Client: The target is a bacterial ACT domain-containing protein: MHRIDFRTDTPLDDLPRALDILRKLNYRLRAVAMTADDEGPARISISFSPNGLLSVETFAALVQRLPGVVDARHVAPAVAAPARQNDASLRESVFA

The starting nanobody, numbered sequentially, is: EVQLVESGGGLVQPGGSLRLSCAASGYTGPITFFGWYRQAPGKGREFVAAIVLDYFTEYADSVKGRFTISRDNSKNTVYLQMNSLRAEDTAVYYCAAMYEGNKYPAYWGQGTQVTVSS

The predicted pose of the binder on its target:
């Protein structure tokens, strides 16, 4: 499971747009969370299952192009048991 | 039924050029992604280039500056212009597409052979 985090001052515009990109690229949505505080942009997290064709970085780049979005980035999946993707472990079967 | 048909492969000398085409037919919903992938003998399938949402292009580092992806929306066709070809580009090239709102994540063509040899 993958996650994209971003911040925006206009979440009512940018969250629906990010979800529409995800829908158009046939990702499976898993969770959406938003934290808004009194002093900064809203922080949004979108969790999804990858589709096997596009890098997660492509989705992050598309979200970063949205007008109010800053700091769009892929957050590595939480690891309960399998090796992390950025470890020196070299088996391609761990790249999911 | 959706079909993707690649064409334009062949034998070419190093430094030469080829243009691949992939025509999509069948289901008529919006295509939100066209991609080219390749597979050399004994290797896994690797990404080459994509055009996403009609405007965002992405290339593998190994082909940047040599290959150009483009799309003709009136024909539901994507092209891959391959210039300055090298022996390492020898592979079967596959087209992939995603349709907005369909049940499958992607559709694949059957592939077209590109061989770069003296």
């Amino acid at each position: 499971m993958h996650r994209i985090d971003f911040r925006t001052d206009t979440p009512l515009d940018d969250l629906p747009r990010a979800l529409d990109i995800l829908r158009k690229l046939n990702y499976r949505l898993r969770a959406v969370a938003m934290t808004a505080d009194d002093e900064g942009p809203a922080r949004i997290s979108i969790s999804f299952s990858p589709n096997g064709l596009l890098s997660v970085e492509t989705f992050a780049a598309l979200v970063q192009r949205l007008p109010g979005v800053v700091d769009a980035r892929h957050v590595a999946p939480a690891v309960a048991a399998p090796a992390r993707q950025n470890d020196a472990s070299l088996r391609e079967s761990v790249f999911a | 039924e959706v079909q993707l048909v690649e064409s334009g492969g062949g034998l070419v000398q190093p430094g030469g050029s080829l243009r691949l085409s992939c025509a999509a037919s069948g289901y008529t919903g919006p295509i939100t992604f066209f991609g080219w992938y390749r597979q050399a003998p004994g290797k896994g399938r690797e990404f080459v280039a994509a055009i996403v949402l009609d405007y965002f292009t992405e290339y593998a580092d190994s082909v940047k500056g040599r290959f150009t992806i483009s799309r003709d929306n009136s024909k539901n066709t994507v092209y891959l212009q391959m210039n300055s070809l090298r022996a390492e580009d020898t592979a079967v090239y596959y087209c992939a597409a995603m349709y907005e709102g369909n049940k499958y994540p992607a559709y694949w063509g059957q592939g077209t052979q590109v061989t770069v040899s003296s």

Consultant: All structures and binding changes here are computed predictions, not experimental observations.

Client: Suppose someone swaps in F33V. Is that an upgrade for binding?

Consultant: Yes, a predicted upgrade, and it becomes the baseline. In CDR1, valine keeps phenylalanine's contacts with target Leu53 and Leu54, while binder Gly101 gains a backbone hydrogen bond to target Asn26. A smaller hydrophobic side chain may fit these leucines more comfortably.

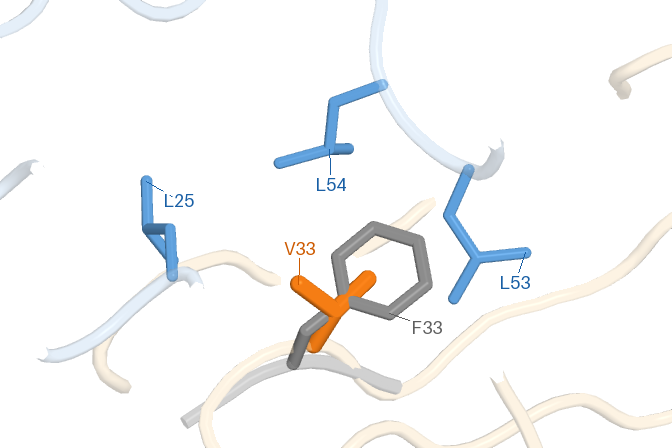
F33V beside target Leu25, Leu53 and Leu54, with old side chains gray, new ones orange and target residues blue. These views use one predicted model apiece and draw its polar contacts as dashes; the text goes by what most predictions agree on, which may be fewer bonds.

Client: Is the F56I, G101K variant a stronger binder than the baseline, or a weaker one?

Consultant: Much weaker, as predicted, with no reliable pose. In the baseline, CDR2's Phe56 lies against target Thr58, Ala61, Leu62 and Arg65. Isoleucine may cover that helix poorly, or lysine may disturb the CDR3 backbone near target Asn26.

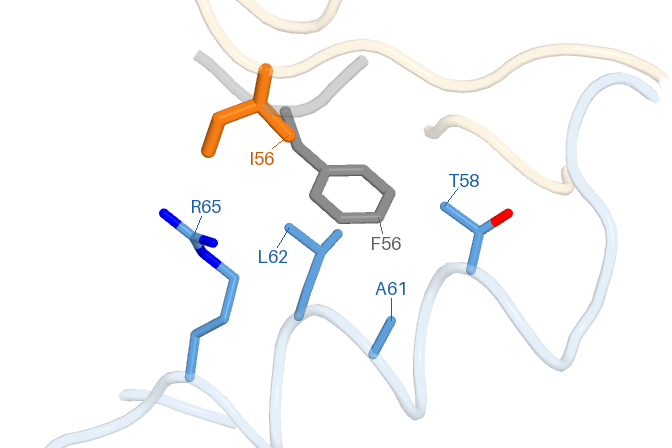
F56I, overlaid on the earlier pose, with target Thr58, Ala61, Leu62 and Arg65.

Client: Does combining V52T, F56S and G101P weaken or strengthen the grip?

Consultant: It weakens the predicted grip greatly, leaving placement uncertain. Threonine adds polarity where binder Val52 meets target Leu25 and Leu54, serine removes the ring at 56, and proline cannot donate a backbone hydrogen bond. Any could be responsible.

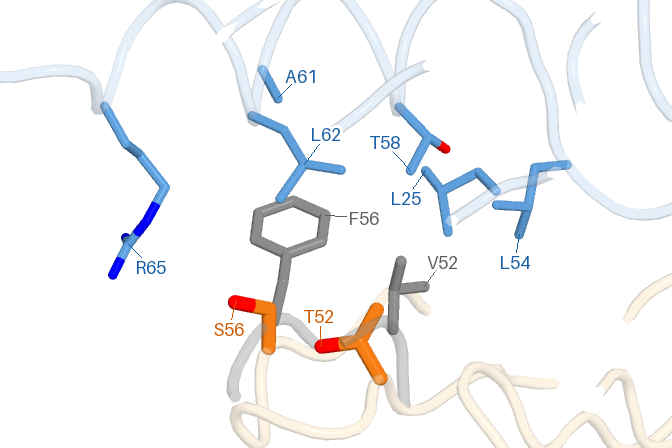
F56S and V52T, overlaid on the earlier pose, with target Leu25, Leu54, Thr58 and Leu62.

Client: True or false: Y55F, E58D and A106R together strengthen binding.

Consultant: False; predicted binding gets weaker, and the pose shifts. Phe55 still touches target Leu62, and Arg106 target Leu53. The shorter Asp58 keeps glutamate's hydrogen bond to target Thr58 but loses its packing there. That loss, or a bulky charge beside a leucine, may explain the drop.

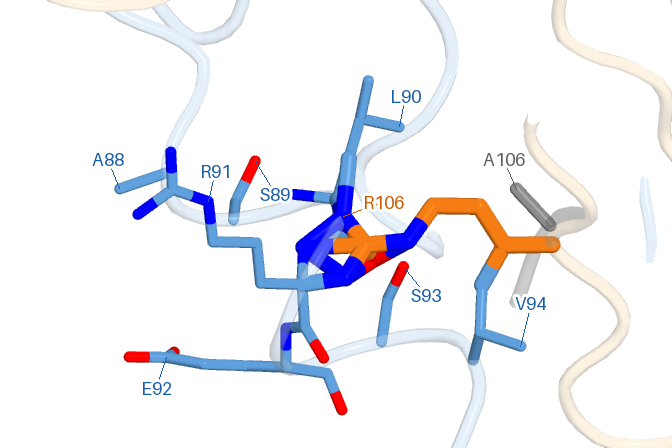
A106R near target Leu90, Arg91 and Glu92, with the old binder overlaid on the new pose.

Client: I'm considering ordering F56Y. Does it bind better or worse than the baseline?

Consultant: Neither; it's predicted to be about the same, so Phe56 stays. Tyrosine retains target Thr58, Ala61 and Leu62 but loses Arg65, while the pose moves and framework Trp108 reaches target Leu90. Either aromatic ring seems acceptable.

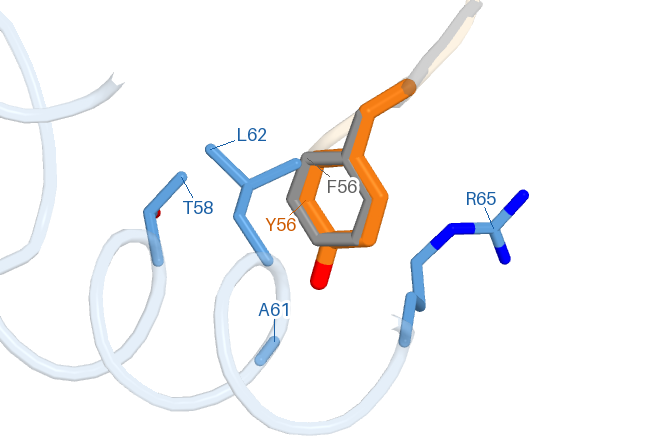
F56Y by target Thr58, Ala61, Leu62 and Arg65, with the old binder overlaid on the new pose.

Client: Is Y55G with A96L harmful or helpful?

Consultant: Very harmful, apparently: the prediction finds no convincing arrangement. Glycine removes binder Tyr55's contact with target Leu62 and may loosen CDR2. Binder Ala96 only grazes target Leu53, but leucine could be too large for that space.

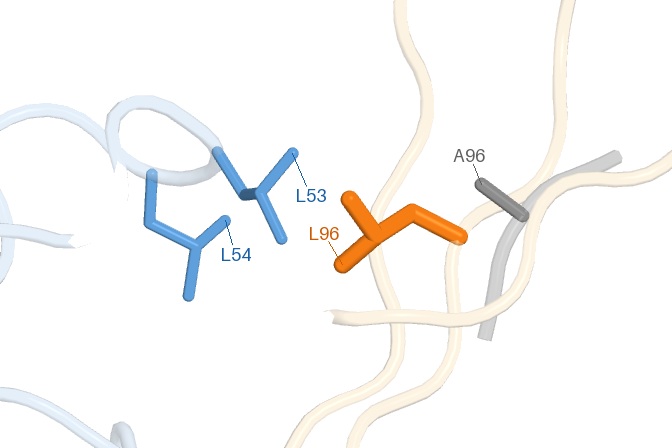
A96L beside target Leu53 and Leu54.

Client: Suppose we introduce F56Y, M98I and Y104G. An upgrade?

Consultant: Yes, a predicted upgrade, and all three enter the baseline. Tyr56 covers target Thr58, Ala61 and Leu62. Ile98 keeps target Leu53, giving up methionine's contacts with Leu25, Asn26 and Asn51. Gly104 makes a backbone hydrogen bond to target Asn26, where tyrosine had no stable contact, while binder Tyr99 and Gly101 lose theirs.

The pose shifts, moving binder Leu53 from target Leu25 to Leu62, and binder Glu58 bonds to target Ser55's backbone. Since F56Y alone is neutral, the CDR3 substitutions probably contribute.

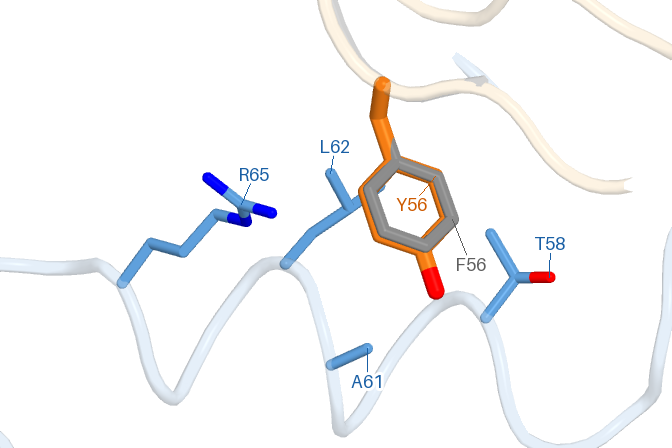
F56Y by target Thr58, Ala61, Leu62 and Arg65, with the old binder overlaid on the new pose.

Client: Which describes L53V, G101R and N102K together: stronger or weaker?

Consultant: Far weaker, by prediction. Shortening binder Leu53 keeps target Lys24 but loses Ile21 and Leu62. Arg101 puts positive charge near target Arg23, probably causing repulsion. Lys102 preserves asparagine's backbone bond to target Asn26, though binder Gly104's disappears.

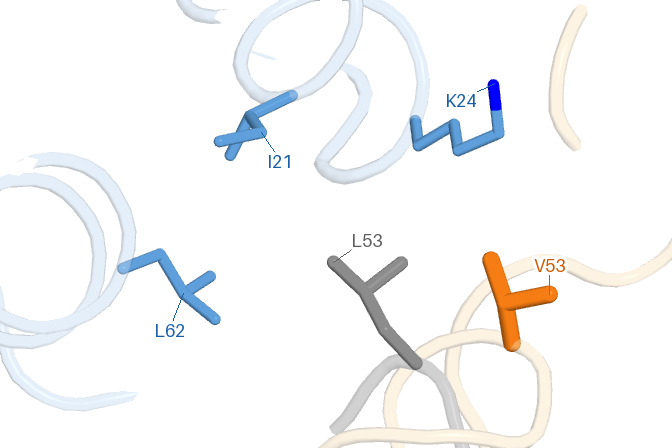
L53V with target Ile21, Lys24 and Leu62.

Client: Does Y56L weaken or strengthen the grip?

Consultant: It sharply weakens the modelled grip. Leucine holds target Leu62 but loses Thr58 and Ala61, and the pose shifts. This lone substitution suggests that hydrophobicity is insufficient: the helix seems to need a broad ring.

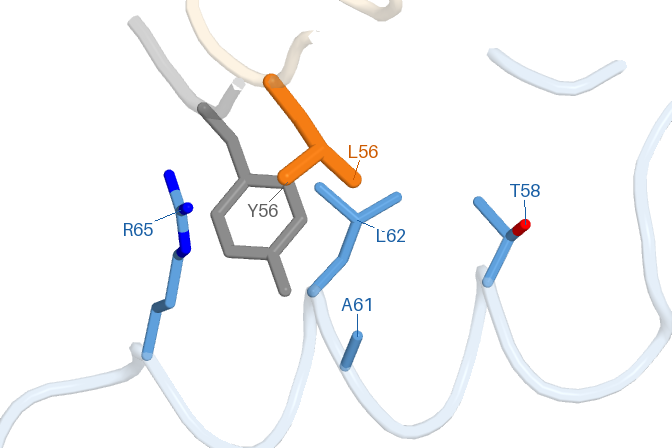
Y56L with target Thr58, Ala61, Leu62 and Arg65.

Client: True or false: A96P with I98M strengthens binding.

Consultant: False; predicted binding gets much weaker. Pro96 touches target Leu53 more fully and Met98 regains target Asn51, but binder Leu53 loses target Leu62, and binder Glu100 stops resting against target Arg23 and Lys24. Proline may distort the base of CDR3, though methionine's share is unresolved.

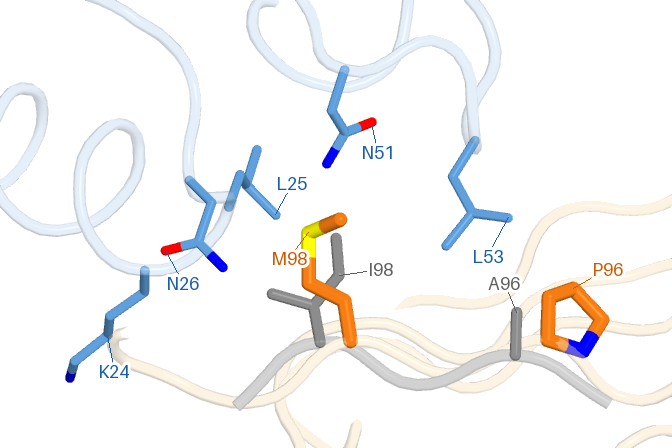
I98M and A96P with target Lys24, Leu25, Asn26, Asn51 and Leu53.

Client: If I order the N102G, A106V variant, should I expect better or worse binding?

Consultant: Worse; predicted binding drops. Gly102 keeps the backbone bond to target Asn26, and Val106 presses against target Leu53, which alanine only brushes. Binder Glu58 loses its bond to target Ser55 while gaining packing against Thr58. These contacts don't clearly explain the decline.

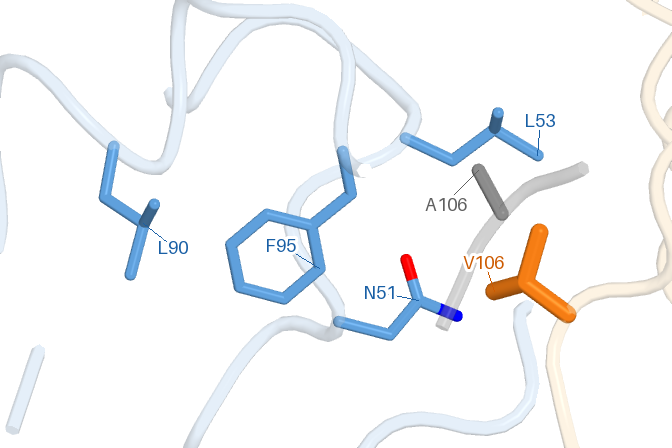
A106V with target Asn51, Leu53, Leu90 and Phe95.

Client: Is E100D with N102P harmful or helpful?

Consultant: Neither, the prediction suggests, so the baseline stands. Asp100 keeps the salt bridge to target Arg23 without glutamate's packing against Arg23 and Lys24. Pro102 gives up the bond to target Asn26. Those contacts may be dispensable, or the substitutions may offset each other.

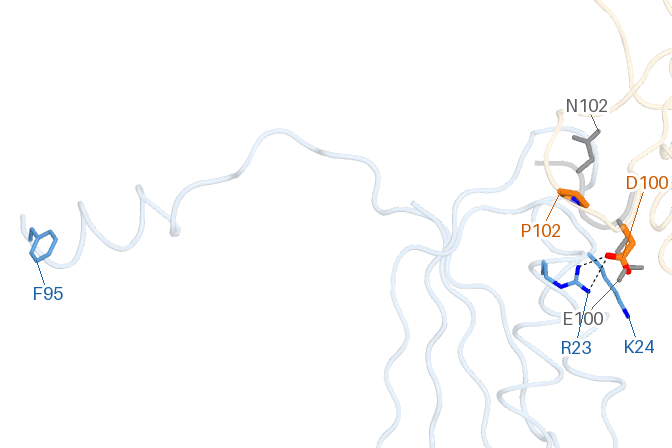
E100D and N102P with target Arg23, Lys24 and Phe95.

Client: Suppose someone pairs Y55D with E100D. Is that an upgrade?

Consultant: Yes, a predicted upgrade, and both join the baseline. Asp55 trades tyrosine's packing against target Leu62 and Arg65 for a salt bridge with Arg65. Asp100 again pairs with target Arg23. The new charge pair plausibly helps, although neither substitution appears alone.

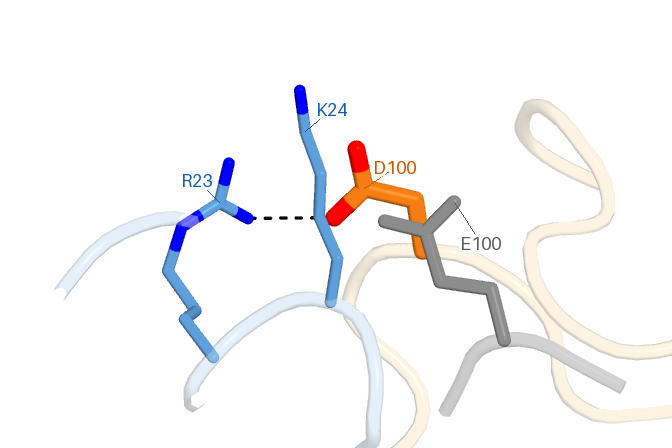
E100D beside target Arg23 and Lys24.

Client: Is the D55Y, E58S, G104Q variant stronger or weaker?

Consultant: Much weaker in the prediction. Tyr55 exchanges the salt bridge to target Arg65 for packing again. Ser58 appears too short for glutamate's hydrogen bonds to target Ser55 and Thr58. Gln104 keeps its backbone bond to target Asn26, but binder Asn102 loses its own. The lost polar contacts probably add up.

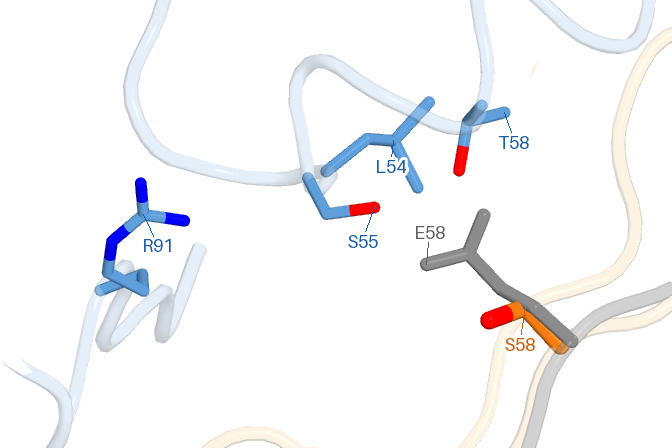
E58S with target Leu54, Ser55, Thr58 and Arg91.

Client: Do Y56N, E58T and N102L together weaken or strengthen the grip?

Consultant: They weaken the computed grip considerably. Asn56 touches target Leu62 and hydrogen-bonds to Arg65, but abandons Thr58 and Ala61, while binder Asp55's salt bridge disappears. Threonine at 58 loses glutamate's hydrogen bonds, and Leu102 hardly reaches target Asn26. This fits a need for the ring, without isolating it.

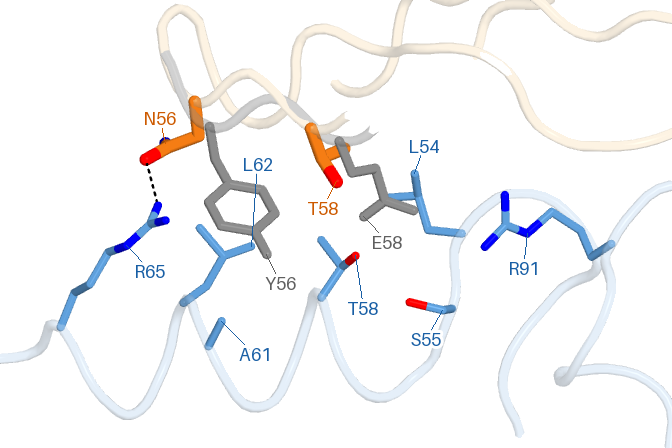
Y56N and E58T with target Ser55, Thr58, Ala61, Leu62 and Arg65.

Client: True or false: T32Y with V52W strengthens binding.

Consultant: False; predicted binding is far weaker, with no trustworthy pose. In the baseline, binder Thr32 touches target Lys24 and hydrogen-bonds to its backbone, while binder Val52 sits against target Leu54. Large rings may crowd either site.

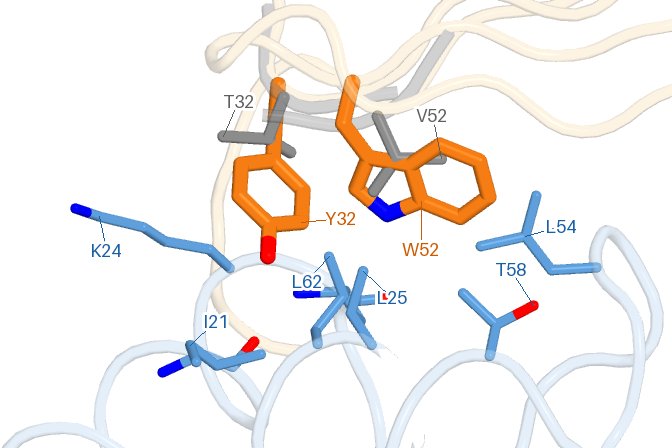
V52W and T32Y, overlaid on the earlier pose, with target Lys24, Leu25 and Leu54.

Client: Which design comes out best overall?

Consultant: The one carrying F33V, Y55D, F56Y, M98I, E100D and Y104G. Its predicted binding is far better than the starting design's, with moderate confidence in the interface.

Its sequence is: EVQLVESGGGLVQPGGSLRLSCAASGYTGPITVFGWYRQAPGKGREFVAAIVLDDYTEYADSVKGRFTISRDNSKNTVYLQMNSLRAEDTAVYYCAAIYDGNKGPAYWGQGTQVTVSS

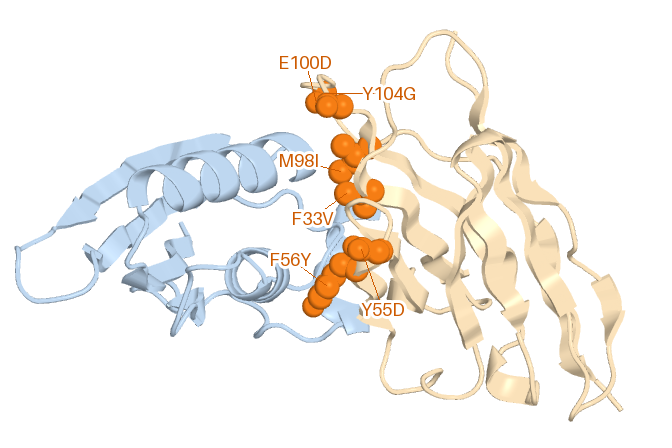
The final complex, with the target pale blue, the binder pale orange and substituted side chains as orange spheres.

Client: What does this target want from a binder?

Consultant: The predictions favor an aromatic ring at binder position 56 across target Thr58, Ala61 and Leu62, and leucine at 53 reaching target Ile21 and Leu62. Compact Val33 and Val52 suit target Leu54, while binder Tyr37, Ile98, Ala106 and Trp108 surround target Leu53.

Around that hydrophobic core, they favor acids at binder 55 and 100 facing target Arg65 and Arg23, and glutamate at 58, long enough to bond with target Ser55 and Thr58. Binder Thr32 meets target Lys24's backbone, and the CDR3 backbone bonds to target Asn26.

Above all, avoid losing the ring at 56. On less direct evidence from combined substitutions, also avoid positive charge near target Arg23, shortening binder 53 or 58, and enlarging binder 32, 52, 96 or 106.